# Designing a nanobody against a DUF4258 domain-containing protein

The target is a protein containing DUF4258, a domain of unknown function. Its binding site combines helices, strands and loops, mixing hydrophobic and charged side chains.

Target sequence: MRFTKHAEDKLKLLKEHGFNIPENFVEEVVRSPDFITYEKYGRKAAYRRLDDRLALRVIYEEVGNEIVVVTVMVVRRARYEKNSVR

Starting nanobody: EVQLQASGGGLVQAGGSLRLSCAASRSISDFLSMGWYRQAPGKQRELVASITDRGGTNYPDSVKGRFAISRDNAENTVYLQMNSLKPEDTAVYYCNTLASGGGLFWGQGTQVTVSS

Here is the predicted structure of the unmutated complex.
């Protein structure tokens, strides 16, 4: 599993803004997400709850047998919990 | 889209104080966090302070204890109180916001010059 430069830059930005998200945690989210959504251009989004309000959203691609993390972001759970089975 | 306006910079003697303001064109309660960065000539832009929508703050060691970030949701404004200023604090200061879903927005800078 590898990270694009954009994904690495996003992790640095998140840390500066108070969201410390190590790369090994991002890898864990991709391997064992709370749920996945299907995105445009064959990408997937893996989600993991961070706390009572927020979740991590990881956009990734599967290129052959390799997973490529395209970007990472923090999202409000209320917006995305409507898209999970509830 | 959001417009950010940083203001409050100027010339100040070492040991002095300044308060910077970053006014947003819409409600700042919508953002996950807001931050202040600075860039001196020939240096990379660096974090100075950040604050989350729940009030959690982050500072690098170079300014911790001297600078304080705060937010006023009613005024849609984030502040940076800078105390015990040093010539090394001379830079252009920028504010930014981090939105849910990863949107990052930057304001124009305000010059801070600290003379000895």
């Amino acid at each position: 599993m590898r990270f694009t430069k954009h994904a690495e830059d996003k992790l640095k930005l998140l840390k500066e803004h108070g969201f410390n998200i190590p790369e090994n945690f991002v890898e864990e989210v991709v391997r064992s997400p709370d749920f996945i959504t299907y995105e445009k251009y064959g990408r997937k989004a893996a989600y993991r709850r961070l706390d009572d309000r927020l979740a991590l959203r990881v956009i990734y691609e599967e290129v052959g047998n390799e997973i490529v993390v395209v970007t990472v972001m923090v999202v409000r759970r209320a917006r995305y919990e409507k898209n999970s089975v509830r | 889209e959001v417009q950010l306006q940083a203001s409050g910079g100027g010339l100040v003697q070492a040991g002095g104080s300044l308060r910077l303001s970053c006014a947003a064109s819409r409600s700042i309660s919508d953002f996950l966090s807001m931050g202040w960065y600075r860039q001196a000539p020939g240096k990379q832009r660096e974090l100075v302070a950040s604050i989350t929508d729940r009030g959690g703050t982050n500072y690098p060691d170079s300014v911790k204890g001297r600078f304080a970030i705060s937010r006023d949701n009613a005024e849609n404004t984030v502040y940076l109180q800078m105390n015990s200023l040093k010539p090394e604090d001379t830079a252009v200061y920028y504010c930014n916001t981090l939105a849910s879903g990863g949107g990052l927005f930057w304001g124009q800078g305000t010059q801070v010059t600290v003379s000895s």

All structures and binding effects here are computed, and no binder has been made or tested. Numbering runs sequentially along each chain rather than following an antibody scheme. Each variant is built from, and compared with, the best design so far.

## Asp30Glu, Leu32Ile, Ser33Arg

Q: How does predicted binding shift, if at all, with these CDR1 substitutions?

A: It shifts sharply downward. Originally, Asp30's backbone hydrogen-bonds to target Arg76, Leu32 rests against target Phe19, Val74 and Arg76, and Ser33 hydrogen-bonds to target His17. The variant cannot be placed reliably. Arginine may be too large beside His17, but no substitution is isolated.

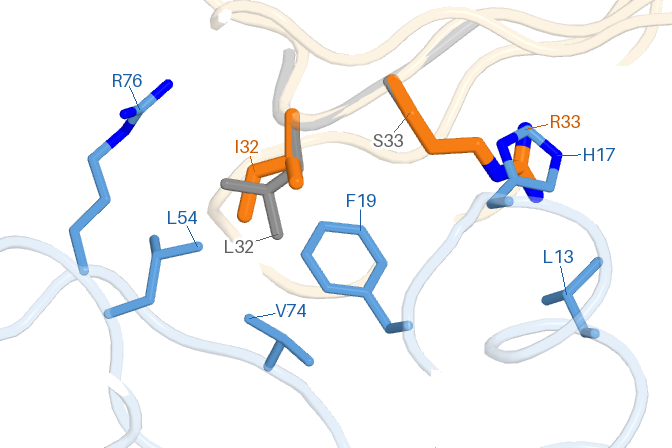
Leu32Ile and Ser33Arg are laid onto the earlier pose near target His17, Phe19 and Arg76, with old side chains gray, new ones orange and target residues blue. Dashes in these pictures mark polar contacts in a single prediction; some don't hold up in repeat predictions, and the text doesn't count them.

## Leu98Tyr

Q: Up, down or flat: how does Leu98Tyr affect modelled binding?

A: Up. In CDR3, leucine lies against target His17 and Phe19. Tyrosine instead meets target Leu14 and Val74 and hydrogen-bonds to Val74's backbone. An aromatic ring with a polar tip plausibly suits this hydrophobic patch beside an available backbone group, although hydrogen bonds elsewhere are lost. Tyr98 is kept.

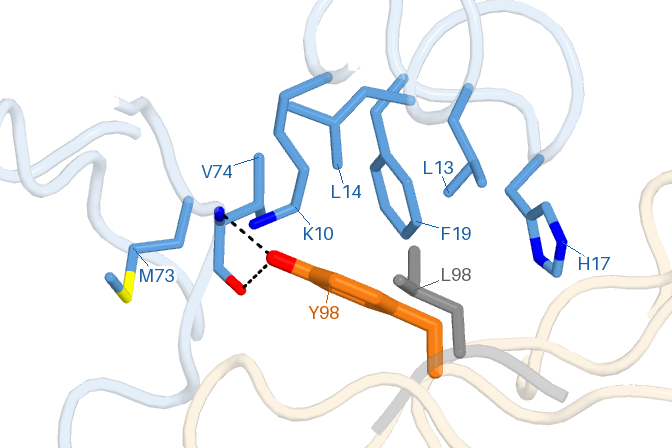
Leu98Tyr is shown with target Leu14, His17, Phe19 and Val74.

## Arg54Lys, Gly101Ser, Gly102Val

Q: How is this variant predicted to fare against the best design so far?

A: It fares far worse. Lysine in CDR2 loses arginine's packing against target Arg53 but stays near its like charge. In CDR3, Gly101's backbone hydrogen bond to target Tyr80 disappears, and neither Ser101 nor Val102 holds a lasting contact. The loop may need glycine's flexibility, though the effects cannot be separated.

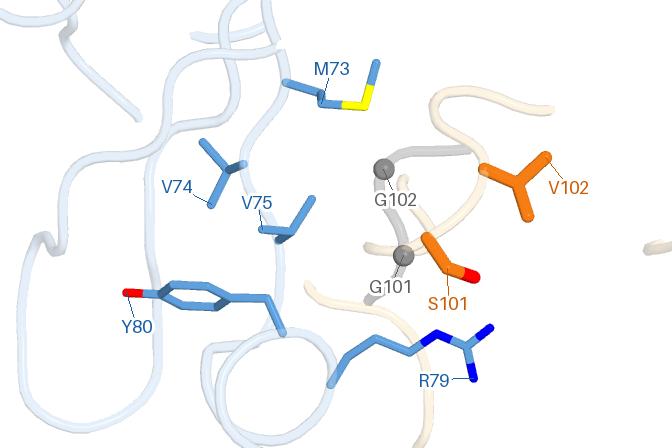
Gly101Ser and Gly102Val are shown with target Met73, Val74, Val75 and Tyr80.

## Ser100Leu

Q: Is Ser100Leu, in CDR3, a predicted upgrade for binding?

A: No, it's a large downgrade. Serine hydrogen-bonds to target Arg79 and pairs backbones with target Arg76, whereas leucine only leans on Arg76. The binder's Asp53 also loses its salt bridge to Arg76. A hydrophobic side chain seems a poor partner for these arginines.

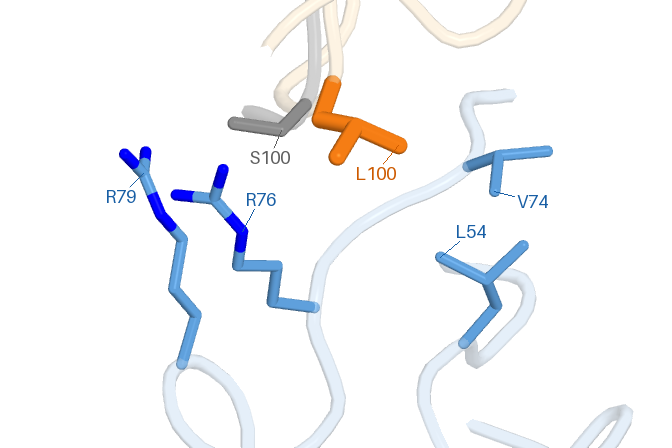
Ser100Leu is shown with target Arg76 and Arg79.

## Ser33Thr, Gly35Gln

Q: Would you expect these CDR1 substitutions to help the binder engage the target?

A: No, they should hinder it severely. Ser33 hydrogen-bonds to target His17, which Gly35 just grazes. Both replacements add bulk, and no dependable pose emerges. Crowding around His17 is a possible cause.

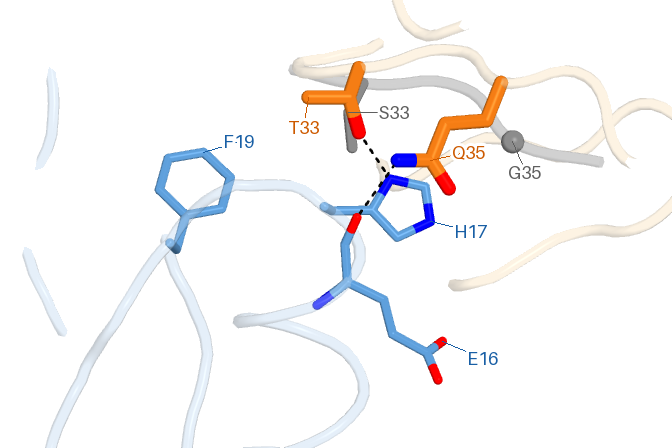
Ser33Thr and Gly35Gln are shown with target Glu16, His17 and Phe19.

## Ser100Asp, Leu104Glu

Q: Which way, if any, does predicted binding shift with these CDR3 substitutions?

A: It shifts upward. Asp100 turns serine's hydrogen bond with target Arg79 into a salt bridge and lies against target Val75 and Arg76. Glu104 retains leucine's contact with target Leu13 and adds a salt bridge to target Lys10. Matching these positive charges probably helps, though each substitution's share is unknown. Both are kept.

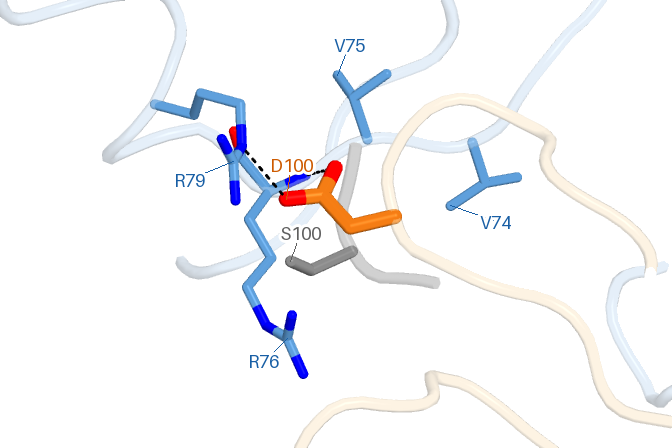
Ser100Asp is shown with target Val75, Arg76 and Arg79.

## Gly101Ala

Q: Up, down or flat: what does Gly101Ala do to computed binding?

A: Down. Glycine now forms a backbone-to-backbone hydrogen bond with target Val74. Alanine gives this up and touches target Arg79, while the binder's Ser29 loses its backbone bond to target Arg76. Even a methyl group may disturb how CDR3 sits along the strand.

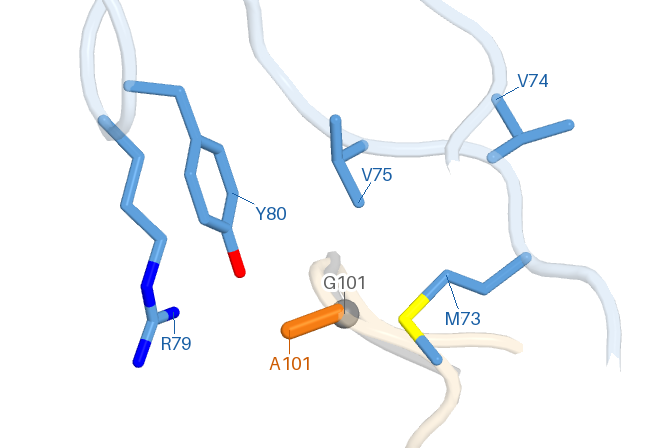
Gly101Ala is shown with target Val74 and Arg79.

## Tyr98Leu

Q: How does Tyr98Leu fare in the predictions against the best design so far?

A: It fares about equally. Leucine keeps contact with target Leu13, trades Leu14 for His17 and drops the hydrogen bond to target Val74. The salt bridge from binder Glu104 to target Lys10 also goes. The contacts do not explain why these losses cost so little. Tyr98 stays.

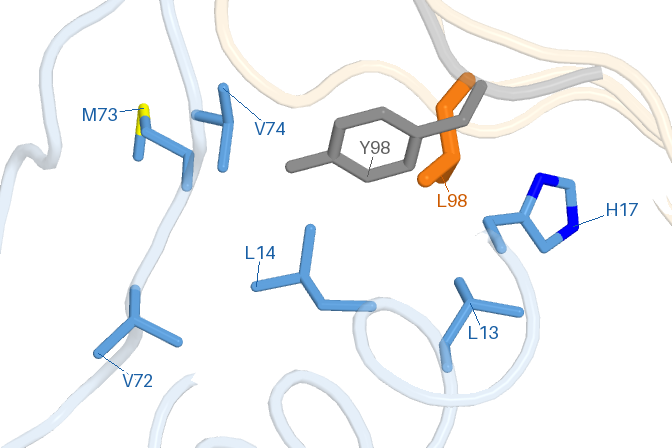
Tyr98Leu is shown with target Leu13, Leu14, His17 and Val74.

## Ser29Asp, Thr52Arg, Asp53Phe

Q: Is this combination a predicted upgrade over the best design so far?

A: Yes, it's an upgrade. In CDR2, Thr52 only skims the target, whereas Arg52 hydrogen-bonds to target His17's backbone and covers target Gly18 and Phe19. Phe53 exchanges aspartate's salt bridges with target Arg53 and Arg76 for packing against both and target Leu54. Asp29 in CDR1 preserves serine's backbone bond to Arg76.

Broader surface contact may outweigh the lost charge pairs, since arginines can also stack against rings. No single substitution can be credited, and all three are kept.

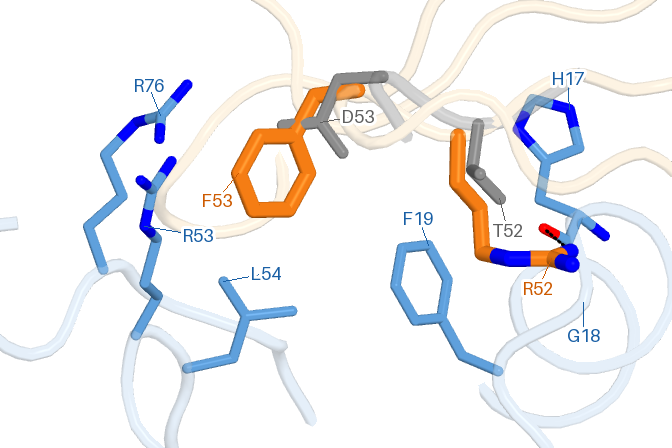
Asp53Phe and Thr52Arg are shown with target His17, Phe19, Arg53, Leu54 and Arg76.

## Phe31Gly, Met34Leu

Q: Would you expect these CDR1 substitutions to improve engagement?

A: No, they should hinder it greatly. Before and after, position 31 only brushes target Arg76 and position 34 target His17, so direct contacts explain little. Elsewhere, binder Ser33 loses target Phe19, and binder Arg54 its salt bridge to target Asp51. The original residues may support the loop's shape.

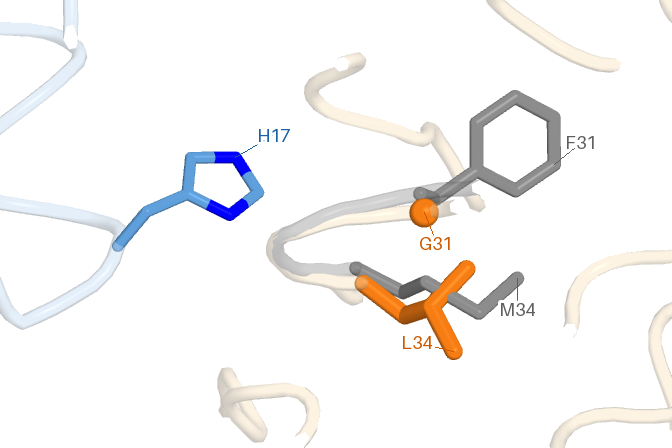
Phe31Gly and Met34Leu are shown with target His17.

## Asp100Ser

Q: How does modelled binding shift, if at all, with Asp100Ser?

A: It shifts downward. Serine still hydrogen-bonds to target Arg76 and Arg79 but gives up aspartate's salt bridge with Arg79 and its contact with target Val75. The negative charge appears useful in this design.

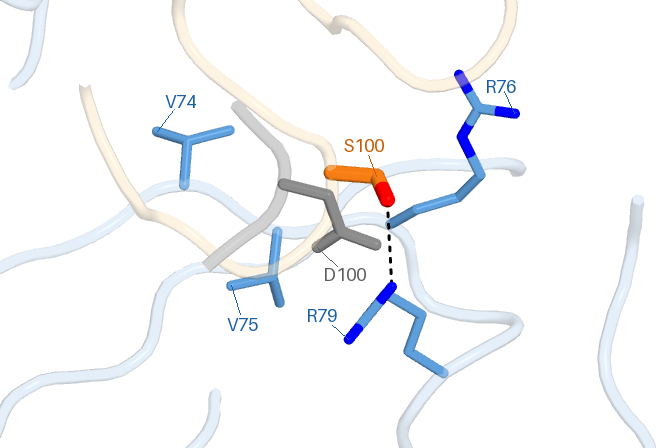
Asp100Ser is shown with target Val75, Arg76 and Arg79.

## Arg52Thr, Asp100Ser

Q: Up, down or flat: how does this pair affect predicted binding?

A: Down. Threonine loses arginine's hydrogen bond to target His17 and hardly reaches target Gly18 and Phe19. Ser100 holds target Arg76 but no longer Arg79. Since Asp100Ser alone is also a setback, the cost of Arg52Thr remains unclear.

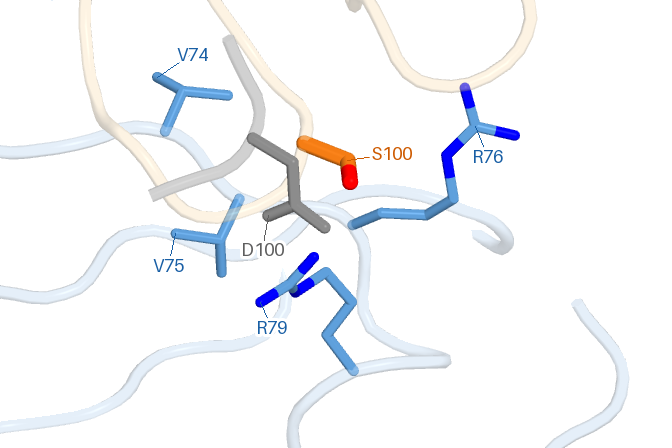
Asp100Ser is shown with target Val75, Arg76 and Arg79.

## Tyr98Met

Q: How is Tyr98Met expected to fare against the best design so far?

A: It fares worse. Methionine keeps tyrosine's contacts with target Leu13 and Leu14 and adds His17 and Phe19, but cannot make its hydrogen bond to target Val74. Binder Gly101 loses its bond to Val74 too. Here, extra hydrophobic contact apparently fails to compensate.

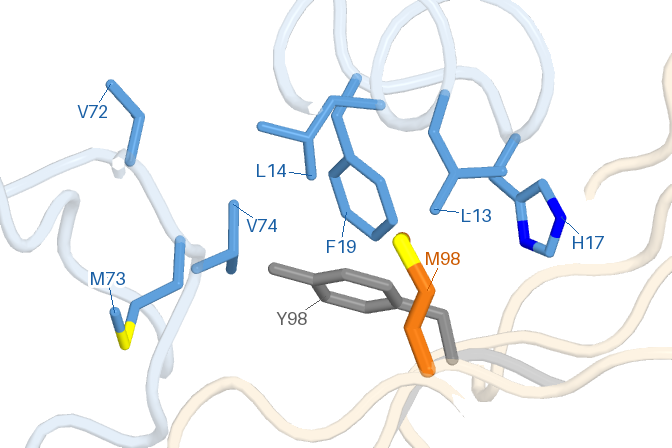
Tyr98Met is shown with target Leu13, Leu14, His17, Phe19 and Val74.

## Tyr98Leu alongside Asp29, Arg52 and Phe53

Q: Is Tyr98Leu a predicted upgrade in this setting?

A: No, it's a downgrade. Leucine again touches target Leu13 and His17, surrendering Leu14 and the Val74 hydrogen bond. This time, binder Gly101 also loses its bond to Val74, and binder Phe53 leaves target Leu54. The same substitution is neutral earlier, so tyrosine's value seems to depend on the surrounding design.

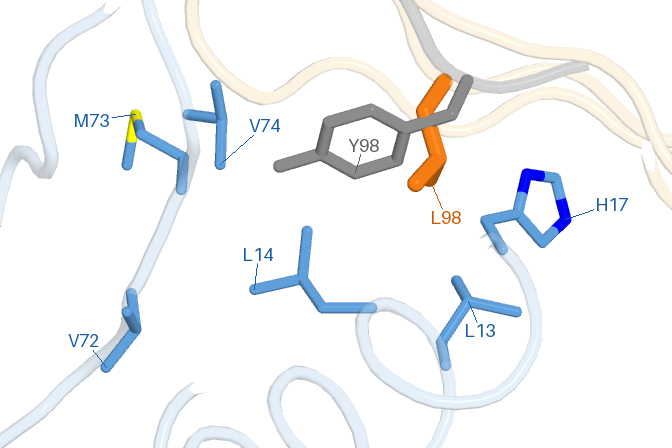
Tyr98Leu is shown with target Leu13, Leu14, His17 and Val74.

## Arg52Thr, Tyr98Leu, Asp100Ser

Q: Would you expect these substitutions together to help engagement?

A: No, predicted engagement is about unchanged. Thr52 loses the hydrogen bond to target His17, Leu98 moves onto target His17 and Phe19, and Ser100 replaces the salt bridge to target Arg79 with a hydrogen bond. Binder Leu32 gains contact with target Phe19 and Val75.

Tyr98Leu and Asp100Ser each hurt alone, so the effects evidently do not add up, and the contacts do not fully explain why. The best design so far stays.

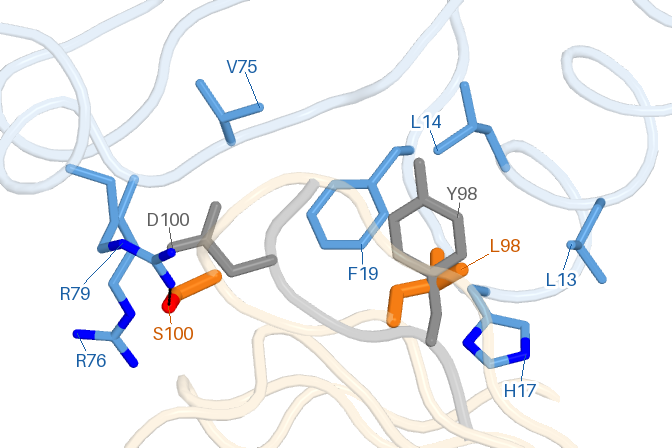
Tyr98Leu and Asp100Ser are shown with target His17, Phe19, Arg76 and Arg79.

## Arg52Thr, Arg54Asn, Asp100Pro

Q: How does computed binding shift, if at all, with this variant?

A: It shifts far downward. Thr52 scarcely meets target His17 and Gly18. Asn54 makes no consistent contact, forfeiting arginine's salt bridges to target Asp51 and Asp52. Pro100 touches target Arg76 but loses aspartate's hydrogen bonds and salt bridge. The missing polar contacts probably matter, though their separate costs are unknown.

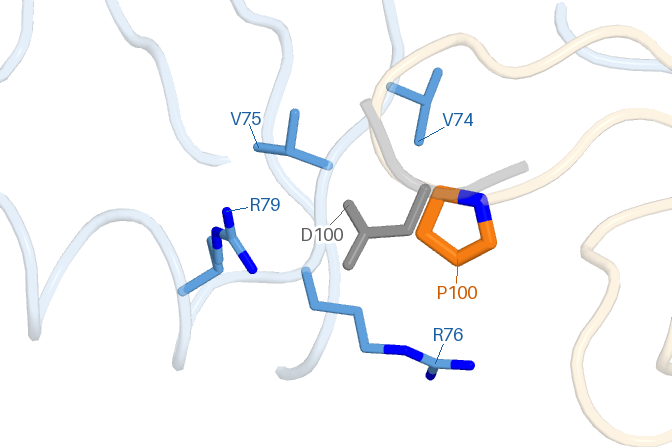
Asp100Pro is shown with target Val75, Arg76 and Arg79.

## The final design

The best design overall carries Ser29Asp, Thr52Arg, Asp53Phe, Leu98Tyr, Ser100Asp and Leu104Glu. It is predicted to bind far better than the start, with a confidently modelled interface.

Final sequence: EVQLQASGGGLVQAGGSLRLSCAASRSIDDFLSMGWYRQAPGKQRELVASIRFRGGTNYPDSVKGRFAISRDNAENTVYLQMNSLKPEDTAVYYCNTYADGGGEFWGQGTQVTVSS

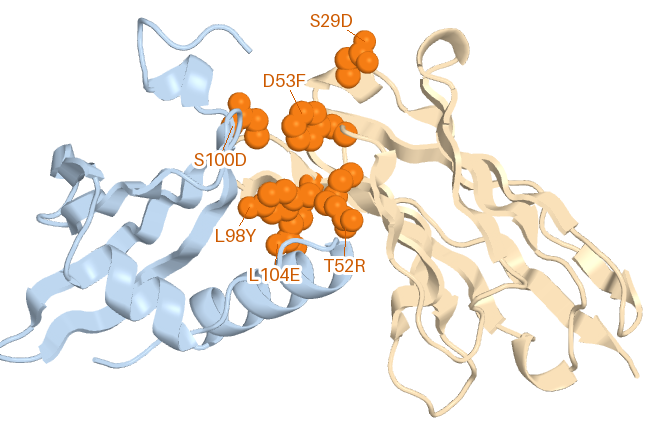
The final complex is shown with the target pale blue, the binder pale orange and side chains that differ from the start as orange spheres.

## What this target wants from a binder

In CDR3, the predictions favor acidic side chains at 100 and 104, facing target Arg79 and Lys10, and glycine at 101 beside target Val74. Tyrosine at 98 combines hydrophobic packing with a bond to Val74's backbone, though leucine matches it in some settings.

In CDR2, they favor Arg52 over the target's His17 to Phe19 stretch together with aromatic Phe53 against target Arg53, Leu54 and Arg76. Binder Arg54 supplies a positive charge for target Asp51 and Asp52. Binder Leu32 packs against target Val74 and Arg76, while Ser33, Tyr37, Ser50, Asn58 and Asn96 provide hydrogen bonds around target Glu16 and His17.

The predictions disfavor leucine at binder position 100, methionine at 98 and alanine at 101. Combinations that enlarge Ser33, replace Arg54, or change Phe31 and Met34 also do badly, although no individual substitution in them can be blamed.